Client: The target is a helix-turn-helix protein from Gammaproteobacteria, a family best known for binding DNA, and the sequence may be one domain of it. The binder is an antibody Fv with a heavy and a light chain.

Target: MTRNMNTPVARWRARMGLSQRAAAEALGMALSSYQDQERGINRQTGQPIRTPLTLLLACAAIERGIAPVE

Starting design: VH: QVQLVQSGAEVKKPGSSVKVSCKASGGTYPILYLGWVRQAPGQGLEWVGSVIPVLDHTNYARKFQGRVTITADKSSNIAYMELTSLRFEDTAVYYCARGLNTYESGGPESQSVTLDVWGQGTTVTVSS VL: QSALTQPPSASGSPGQSVTISCTGTYNDIGAYDGVSWYQQHAGKVPKLMIFEVSKRPSGVPDRFSGSKSGNTASLTVSGLQAEDEADYYCSSLDVDTGYLVFGGGTKLTVL

What does the site look like?

Consultant: Numbering runs sequentially along each chain. The site joins helices and loops, and it is rich in arginine: Arg3, Arg11, Arg13, Arg15 and Arg64, with Glu63 as the lone acid. Between the charges lie nonpolar residues, chiefly Met5, Ala14, Met16, Leu18, Ala26 and Ile62. In the starting model, heavy Leu55 rests on Leu18, Ala26 and Ile62, while light Tyr32 covers Met5 and Ala14, and light Asp96 forms a salt bridge with Arg3. All of this, structures and outcomes alike, is computed by a model and has not been tested at the bench.

Client: The first round puts tyrosine in place of Gly98 in the light chain. Does it gain or lose affinity for the target?

Consultant: It loses affinity, by a large margin in the prediction, so the starting design stays. Gly98 only grazes the target's Gly17, Leu18 and Ser19. With tyrosine, the model cannot place the side chain reliably. The likely reason is size: a bulky ring may not fit here.

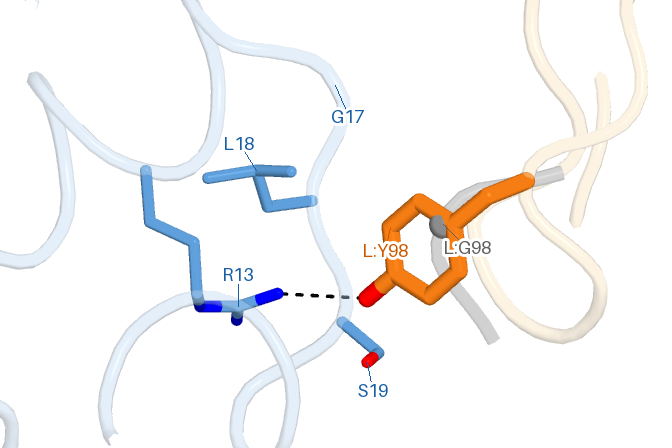
Light-chain tyrosine (orange) in place of Gly98 (gray), with Arg13, Gly17, Leu18 and Ser19 of the target in blue. The close-ups each come from a single predicted structure, whose polar contacts are dashed; the text goes by what most predictions agree on, which may be fewer bonds.

Client: The next round has alanine in place of that same light Gly98. Is it an improvement over the best design so far?

Consultant: Yes, a predicted improvement, and alanine is carried forward. It now rests against the target's Leu18 and Ser19, and heavy Tyr33 gains contact with Gly17. Less helpfully, heavy Glu109 sits near Glu63, a like charge. Presumably one small nonpolar group adds contact without crowding.

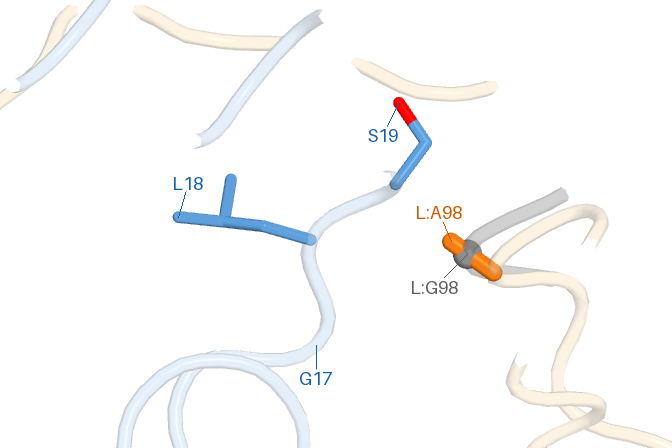
Light-chain alanine in place of Gly98, with the target's Gly17, Leu18 and Ser19.

Client: Now four heavy-chain mutations together: aspartate in place of Leu32, threonine in place of Ser110, glutamine in place of Ser112 and glycine in place of Val113. Where does this stand relative to the best design so far?

Consultant: Far behind it, by the model's estimate, so none is kept. Leu32 covers the target's Glu63, but Asp32 holds no steady contact, and neither does Gly113. Thr110 still just brushes Arg15. Gln112 does gain contact with Arg15 and Met16, including a backbone-to-backbone hydrogen bond with Arg15. Elsewhere, heavy Tyr33 leaves Gly17 and light Leu93 leaves Ala14. An acid near Glu63 would be expected to be repelled, but the round cannot separate the four effects.

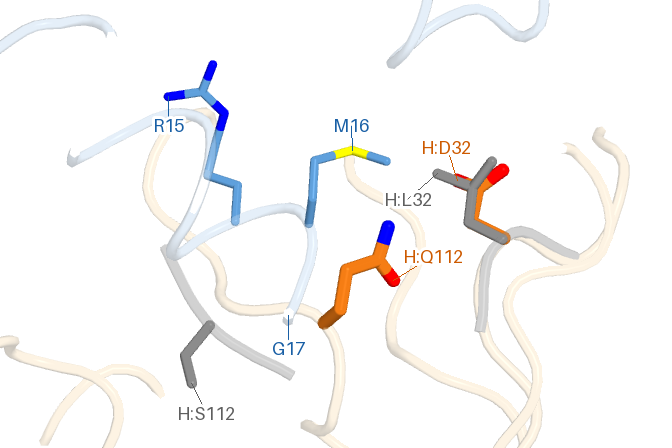
Heavy-chain glutamine in place of Ser112 and aspartate in place of Leu32, with the old binder laid onto the new pose and the target's Arg15, Met16 and Gly17 drawn.

Client: If asparagine in place of light Val95 is the only difference, does binding remain the same?

Consultant: No, it is predicted to decrease, and valine stays. Val95 packs against the target's Arg3 and Met5, and its backbone hydrogen-bonds to Arg13. Asn95 still has a hydrogen bond to Arg13 but loses the packing. Light Tyr26 also leaves Thr2, and the salt bridge between light Asp96 and Arg3 disappears. Asparagine's polarity probably suits Met5 less well.

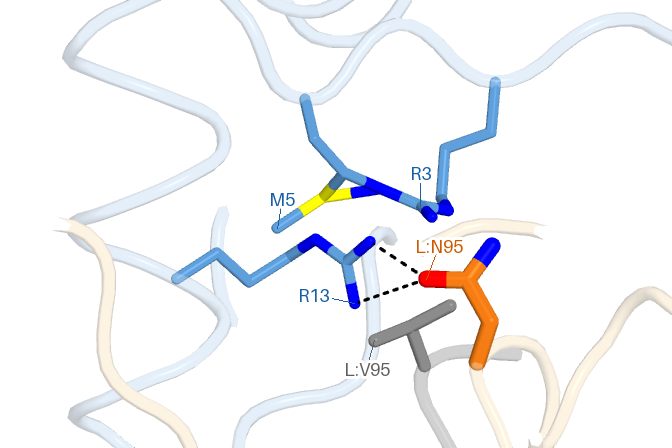
Light-chain asparagine in place of Val95, with the target's Arg3, Met5 and Arg13.

Client: The next round combines isoleucine in place of heavy Leu55, phenylalanine in place of heavy Ser110 and isoleucine in place of light Val95. Is it preferred over the best design so far?

Consultant: Yes, it is modelled as the better binder, and all three mutations are carried forward. Ile55 keeps Leu55's contacts with Leu18, Ala26 and Ile62, and light Ile95 keeps those of Val95. Phe110 is the visible change: Ser110 merely grazed Arg15, whereas the ring lies against Met16 and Glu63. Heavy Ser112 also gains hydrogen bonds to Arg15, though heavy Tyr33 lets go of Gly17. Added nonpolar contact at Met16 may help, but no single mutation can be credited.

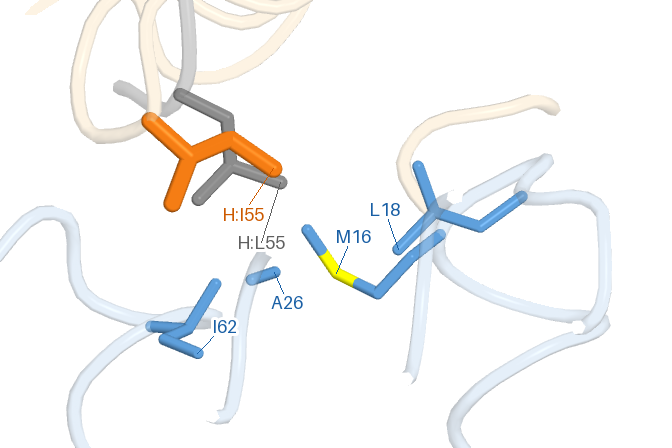
Heavy-chain isoleucine in place of Leu55, with the target's Met16, Leu18, Ala26 and Ile62.

Client: Four more in the heavy chain: arginine in place of Pro30, lysine in place of Gly99, arginine in place of Glu109 and serine in place of Phe110. Does affinity rise or fall?

Consultant: It rises, according to the prediction, and all four are carried forward. Pro30, Gly99 and Glu109 had no steady contact. Now the side chains of Arg30 and Lys99 hydrogen-bond to the backbones of Gly65 and Arg15 respectively, and Arg109 packs along Arg11 despite the like charge. Ser110 gives up the ring's contacts with Met16 and Glu63, but its backbone hydrogen-bonds to Arg15. Heavy Gln111 also gains a side-chain hydrogen bond to the backbone of Met5. Long polar side chains can plausibly reach such backbone groups, though the shares of the four remain unknown.

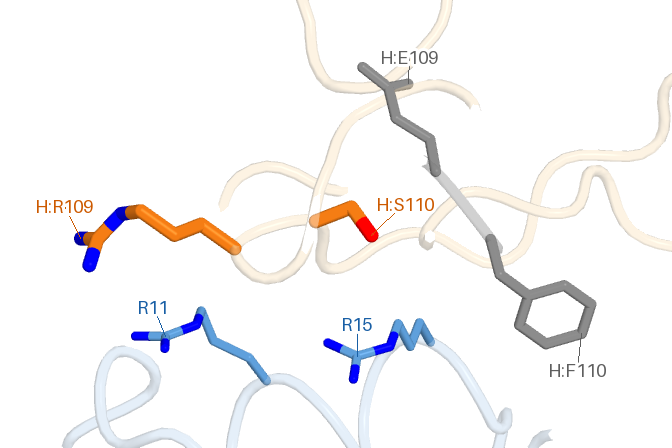
Heavy-chain serine in place of Phe110 and arginine in place of Glu109, with the old binder laid onto the new pose and the target's Arg11 and Arg15 drawn.

Client: This round has isoleucine in place of heavy Val54, lysine in place of heavy Arg109, alanine in place of light Tyr32 and phenylalanine in place of light Leu93. Is it an improvement?

Consultant: No, it is a predicted step backward, and the best design so far stands. Ile54 keeps valine's contacts with Ile62, Gly65 and Ile66 and adds Ala67. Phe93 extends from Gly17 to Ala14 and Leu18. Against that, Lys109 loses Arg11, and Ala32 loses Met5 and Ala14. Alanine is probably too small to replace tyrosine's ring there, but the mutations are not tested apart.

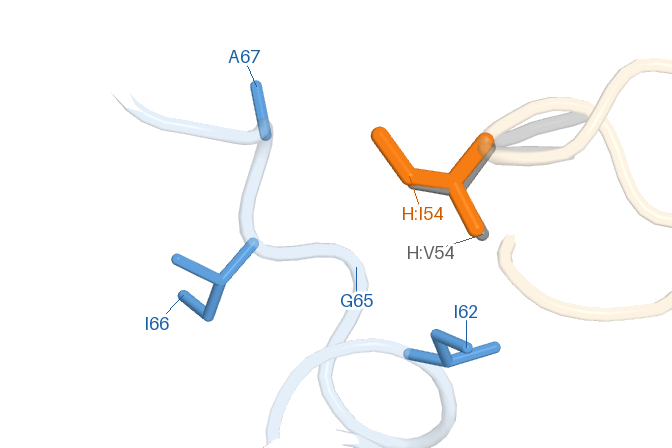
Heavy-chain isoleucine in place of Val54, with the target's Ile62, Gly65, Ile66 and Ala67.

Client: Where does leucine in place of heavy Ile55 stand?

Consultant: About level with the best design so far, in the model's view, so isoleucine stays. Both side chains touch Leu18, Ala26 and Ile62, although heavy Val54 loses its contact with Ile62. The two are nonpolar and alike in size, which likely explains the tie.

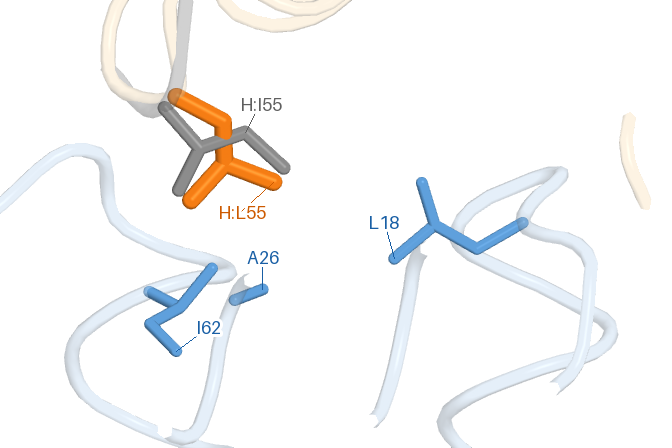
Heavy-chain leucine in place of Ile55, with the target's Leu18, Ala26 and Ile62.

Client: Suppose the only differences are four in the heavy chain: valine in place of Ile52, proline in place of Tyr103, phenylalanine in place of Ser110 and leucine in place of Gln111. Does binding remain the same?

Consultant: No, the model expects a large decrease, and none is kept. Val52 holds Leu18 but loses Met16, perhaps because it is smaller. Pro103 drops tyrosine's faint touch on Arg15 and Glu63. Phe110 finds no steady contact, and serine's backbone bond to Arg15 is gone. Leu111 swaps Met5 and Arg11 for Arg15. Heavy Arg109 also leaves Arg11. Which change costs most is unclear.

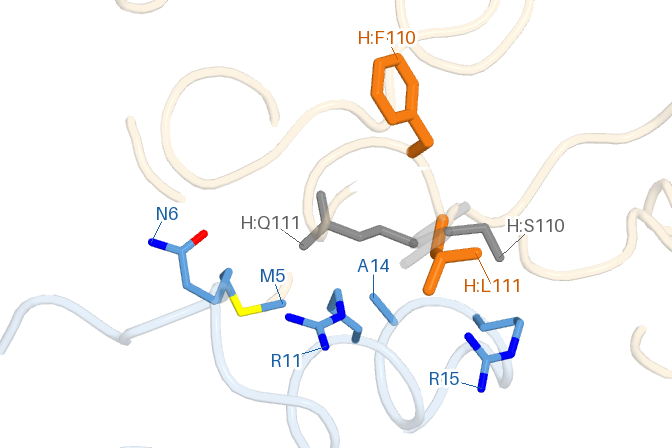
Heavy-chain leucine in place of Gln111 and phenylalanine in place of Ser110, with the target's Met5, Asn6, Arg11, Ala14 and Arg15.

Client: Is arginine in place of heavy Tyr103 preferred over the best design so far?

Consultant: No; neither is predicted to bind better, and tyrosine stays. Tyr103 only skims Arg15 and Glu63, so there is probably little to lose. Arg103 comes close to the target's Arg64, a like charge that offers no evident benefit.

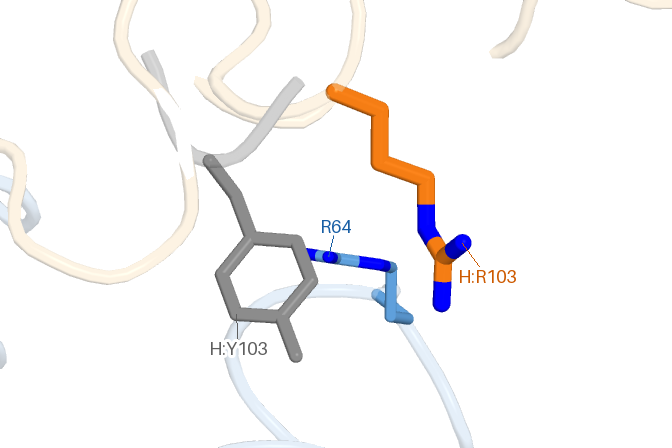
Heavy-chain arginine in place of Tyr103, with the old binder laid onto the new pose and the target's Arg64 drawn.

Client: Does methionine in place of heavy Gln111 gain or lose affinity?

Consultant: Neither; predicted affinity is roughly conserved, and glutamine stays. Gln111 hydrogen-bonds through its side chain to the backbone of Met5 and packs on Arg11. Met111 gives up that bond but packs on both residues. Nonpolar contact with Met5 may make up for the lost bond.

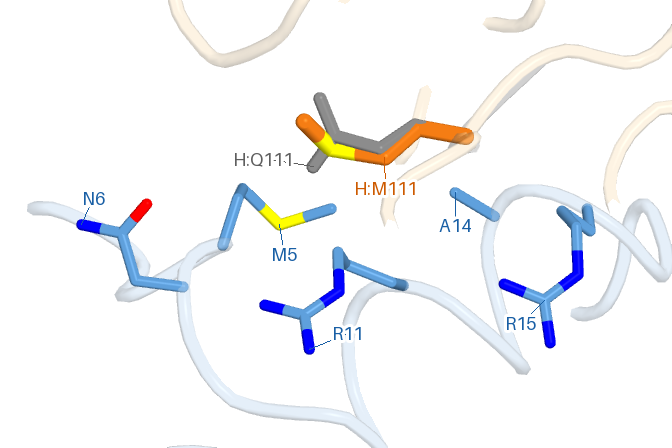
Heavy-chain methionine in place of Gln111, with the target's Met5, Asn6, Arg11, Ala14 and Arg15.

Client: Next come tyrosine in place of heavy Arg30, glutamate in place of heavy Ser112 and histidine in place of light Tyr26. Is that an improvement?

Consultant: No, the prediction puts it a step backward, and nothing is kept. Tyr30 retains the side-chain hydrogen bond to the backbone of Gly65 and adds packing on Arg64 and Gly65. Glu112, like serine, just brushes Ala14 and Arg15. His26 loses Thr2 and bonds to Arg3 through its own backbone instead of its side chain. Heavy Val54 and Ile55 both lose Ile62, and that lost nonpolar contact may contribute, but the contacts don't single out a culprit.

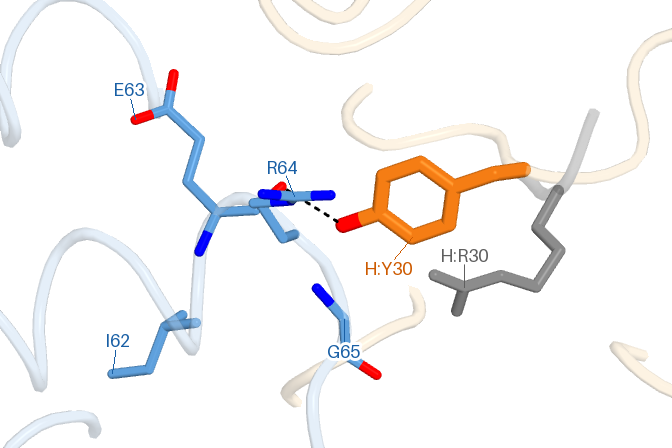
Heavy-chain tyrosine in place of Arg30, with the target's Ile62, Glu63, Arg64 and Gly65.

Client: Where does alanine in place of heavy Lys99 stand?

Consultant: Far behind the best design so far, as computed, so lysine stays. Lys99 packs on Arg15 and hydrogen-bonds to its backbone; Ala99 has no steady contact. Heavy Ile55 also leaves Ile62, and Arg109 leaves Arg11, while Leu32 and Tyr103 pick up contact with Glu63. Alanine's short, nonpolar side chain cannot replace lysine's hydrogen bond, and here the mutation stands alone.

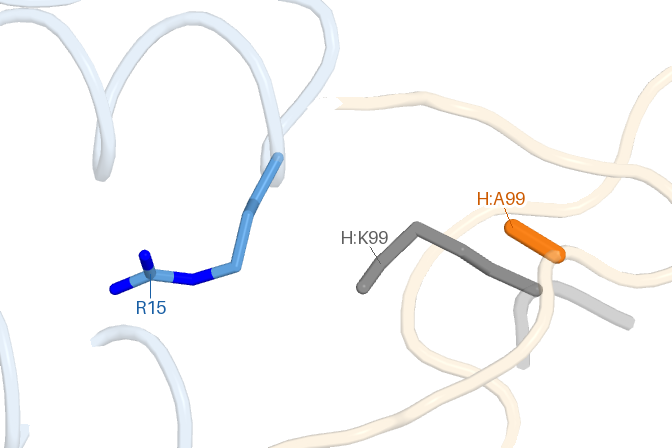
Heavy-chain alanine in place of Lys99, with the target's Arg15.

Client: If the differences are glutamine in place of heavy Arg30, alanine in place of heavy Arg109, asparagine in place of light Tyr26 and tyrosine in place of light Leu93, does binding hold?

Consultant: No, it is predicted to decrease, and all four are dropped. Gln30 keeps the bond to Gly65's backbone. Tyr93 even gains, touching Ala14 as well as Gly17 and hydrogen-bonding to Arg13 and to the backbone of Leu18. But Asn26 loses Thr2 and Arg3, and Ala109 is probably too short to keep Arg11. Heavy Gln111 loses its contacts with Met5 and Arg11 too. The losses seem to outweigh the gains, without showing which matters most.

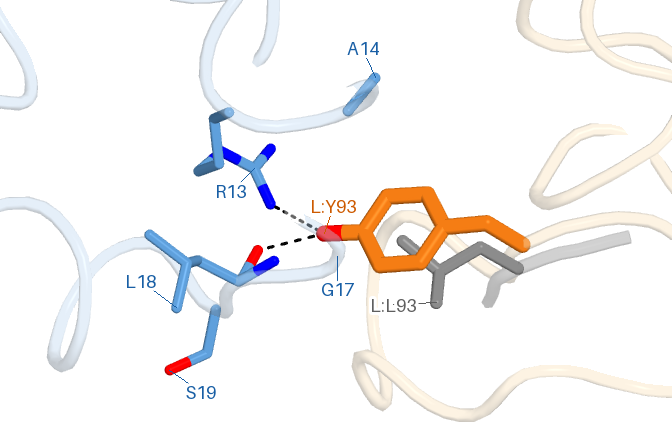
Light-chain tyrosine in place of Leu93, with the target's Arg13, Ala14, Gly17, Leu18 and Ser19.

Client: And tryptophan in place of heavy Tyr33, tryptophan in place of light Tyr26 and threonine in place of light Ala98: is this trio preferred?

Consultant: No; neither design is predicted to bind better, and the trio is not adopted. Trp33 packs on Met16 and hydrogen-bonds to its backbone, where tyrosine only grazed it. Thr98 keeps Leu18 and Ser19 and adds Gly17. Trp26, however, loses Thr2 and Arg3, and heavy Gln111 loses its bond to Met5. Gains and losses may simply cancel.

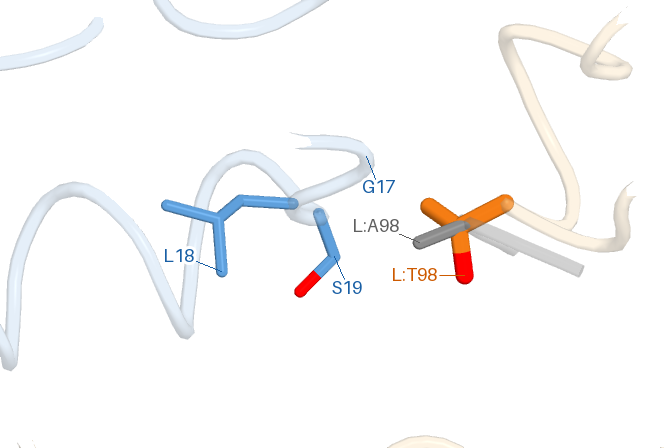
Light-chain threonine in place of Ala98, with the target's Gly17, Leu18 and Ser19.

Client: Which design stands at the end?

Consultant: The one from the sixth round, predicted to be far better than the start. It carries heavy Arg30, Ile55, Lys99 and Arg109, and light Ile95 and Ala98; heavy Ser110 is back to its original serine.

Final design: VH: QVQLVQSGAEVKKPGSSVKVSCKASGGTYRILYLGWVRQAPGQGLEWVGSVIPVIDHTNYARKFQGRVTITADKSSNIAYMELTSLRFEDTAVYYCARKLNTYESGGPRSQSVTLDVWGQGTTVTVSS VL: QSALTQPPSASGSPGQSVTISCTGTYNDIGAYDGVSWYQQHAGKVPKLMIFEVSKRPSGVPDRFSGSKSGNTASLTVSGLQAEDEADYYCSSLDIDTAYLVFGGGTKLTVL

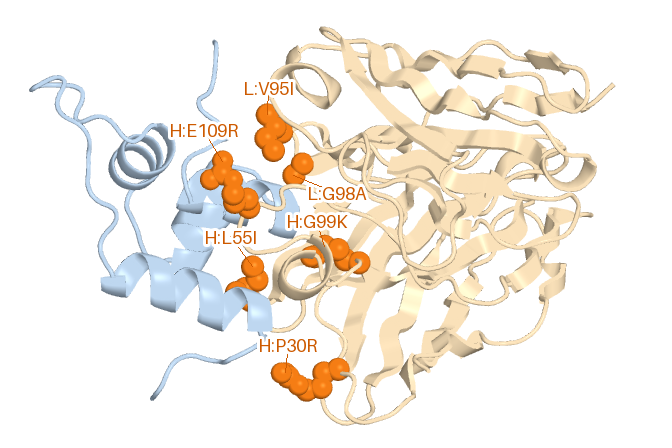
The whole final complex, with the target in pale blue, the binder in pale orange and the side chains that differ from the start as orange spheres.

Client: So what does this target want from a binder?

Consultant: The predictions favor a long polar side chain at heavy 99 that reaches the backbone of Arg15; lysine there has the clearest support, since alanine alone costs so much. Heavy 55 needs a nonpolar side chain over Leu18, Ala26 and Ile62, and leucine or isoleucine serves. Light 95 also favors a nonpolar residue, against Met5, and asparagine is a poor swap. Light 98 should stay small: alanine helps, tyrosine does great harm, and threonine appears only in a trio that breaks even.

Other lessons are less certain. Arginine at heavy 30 and 109 arrives in a successful group, and the replacements tried at both fail only in groups. Light Tyr32 looks worth keeping over Met5 and Ala14, on similar evidence. Heavy 111 accepts glutamine or methionine, heavy 103 tolerates arginine, and phenylalanine at heavy 110 appears in both a better and a worse group. Light Asp96, paired with Arg3, is never mutated, but an acid suits that arginine. What to avoid is bulk at light 98, loss of the lysine at heavy 99 and, more tentatively, an acid at heavy 32 near Glu63.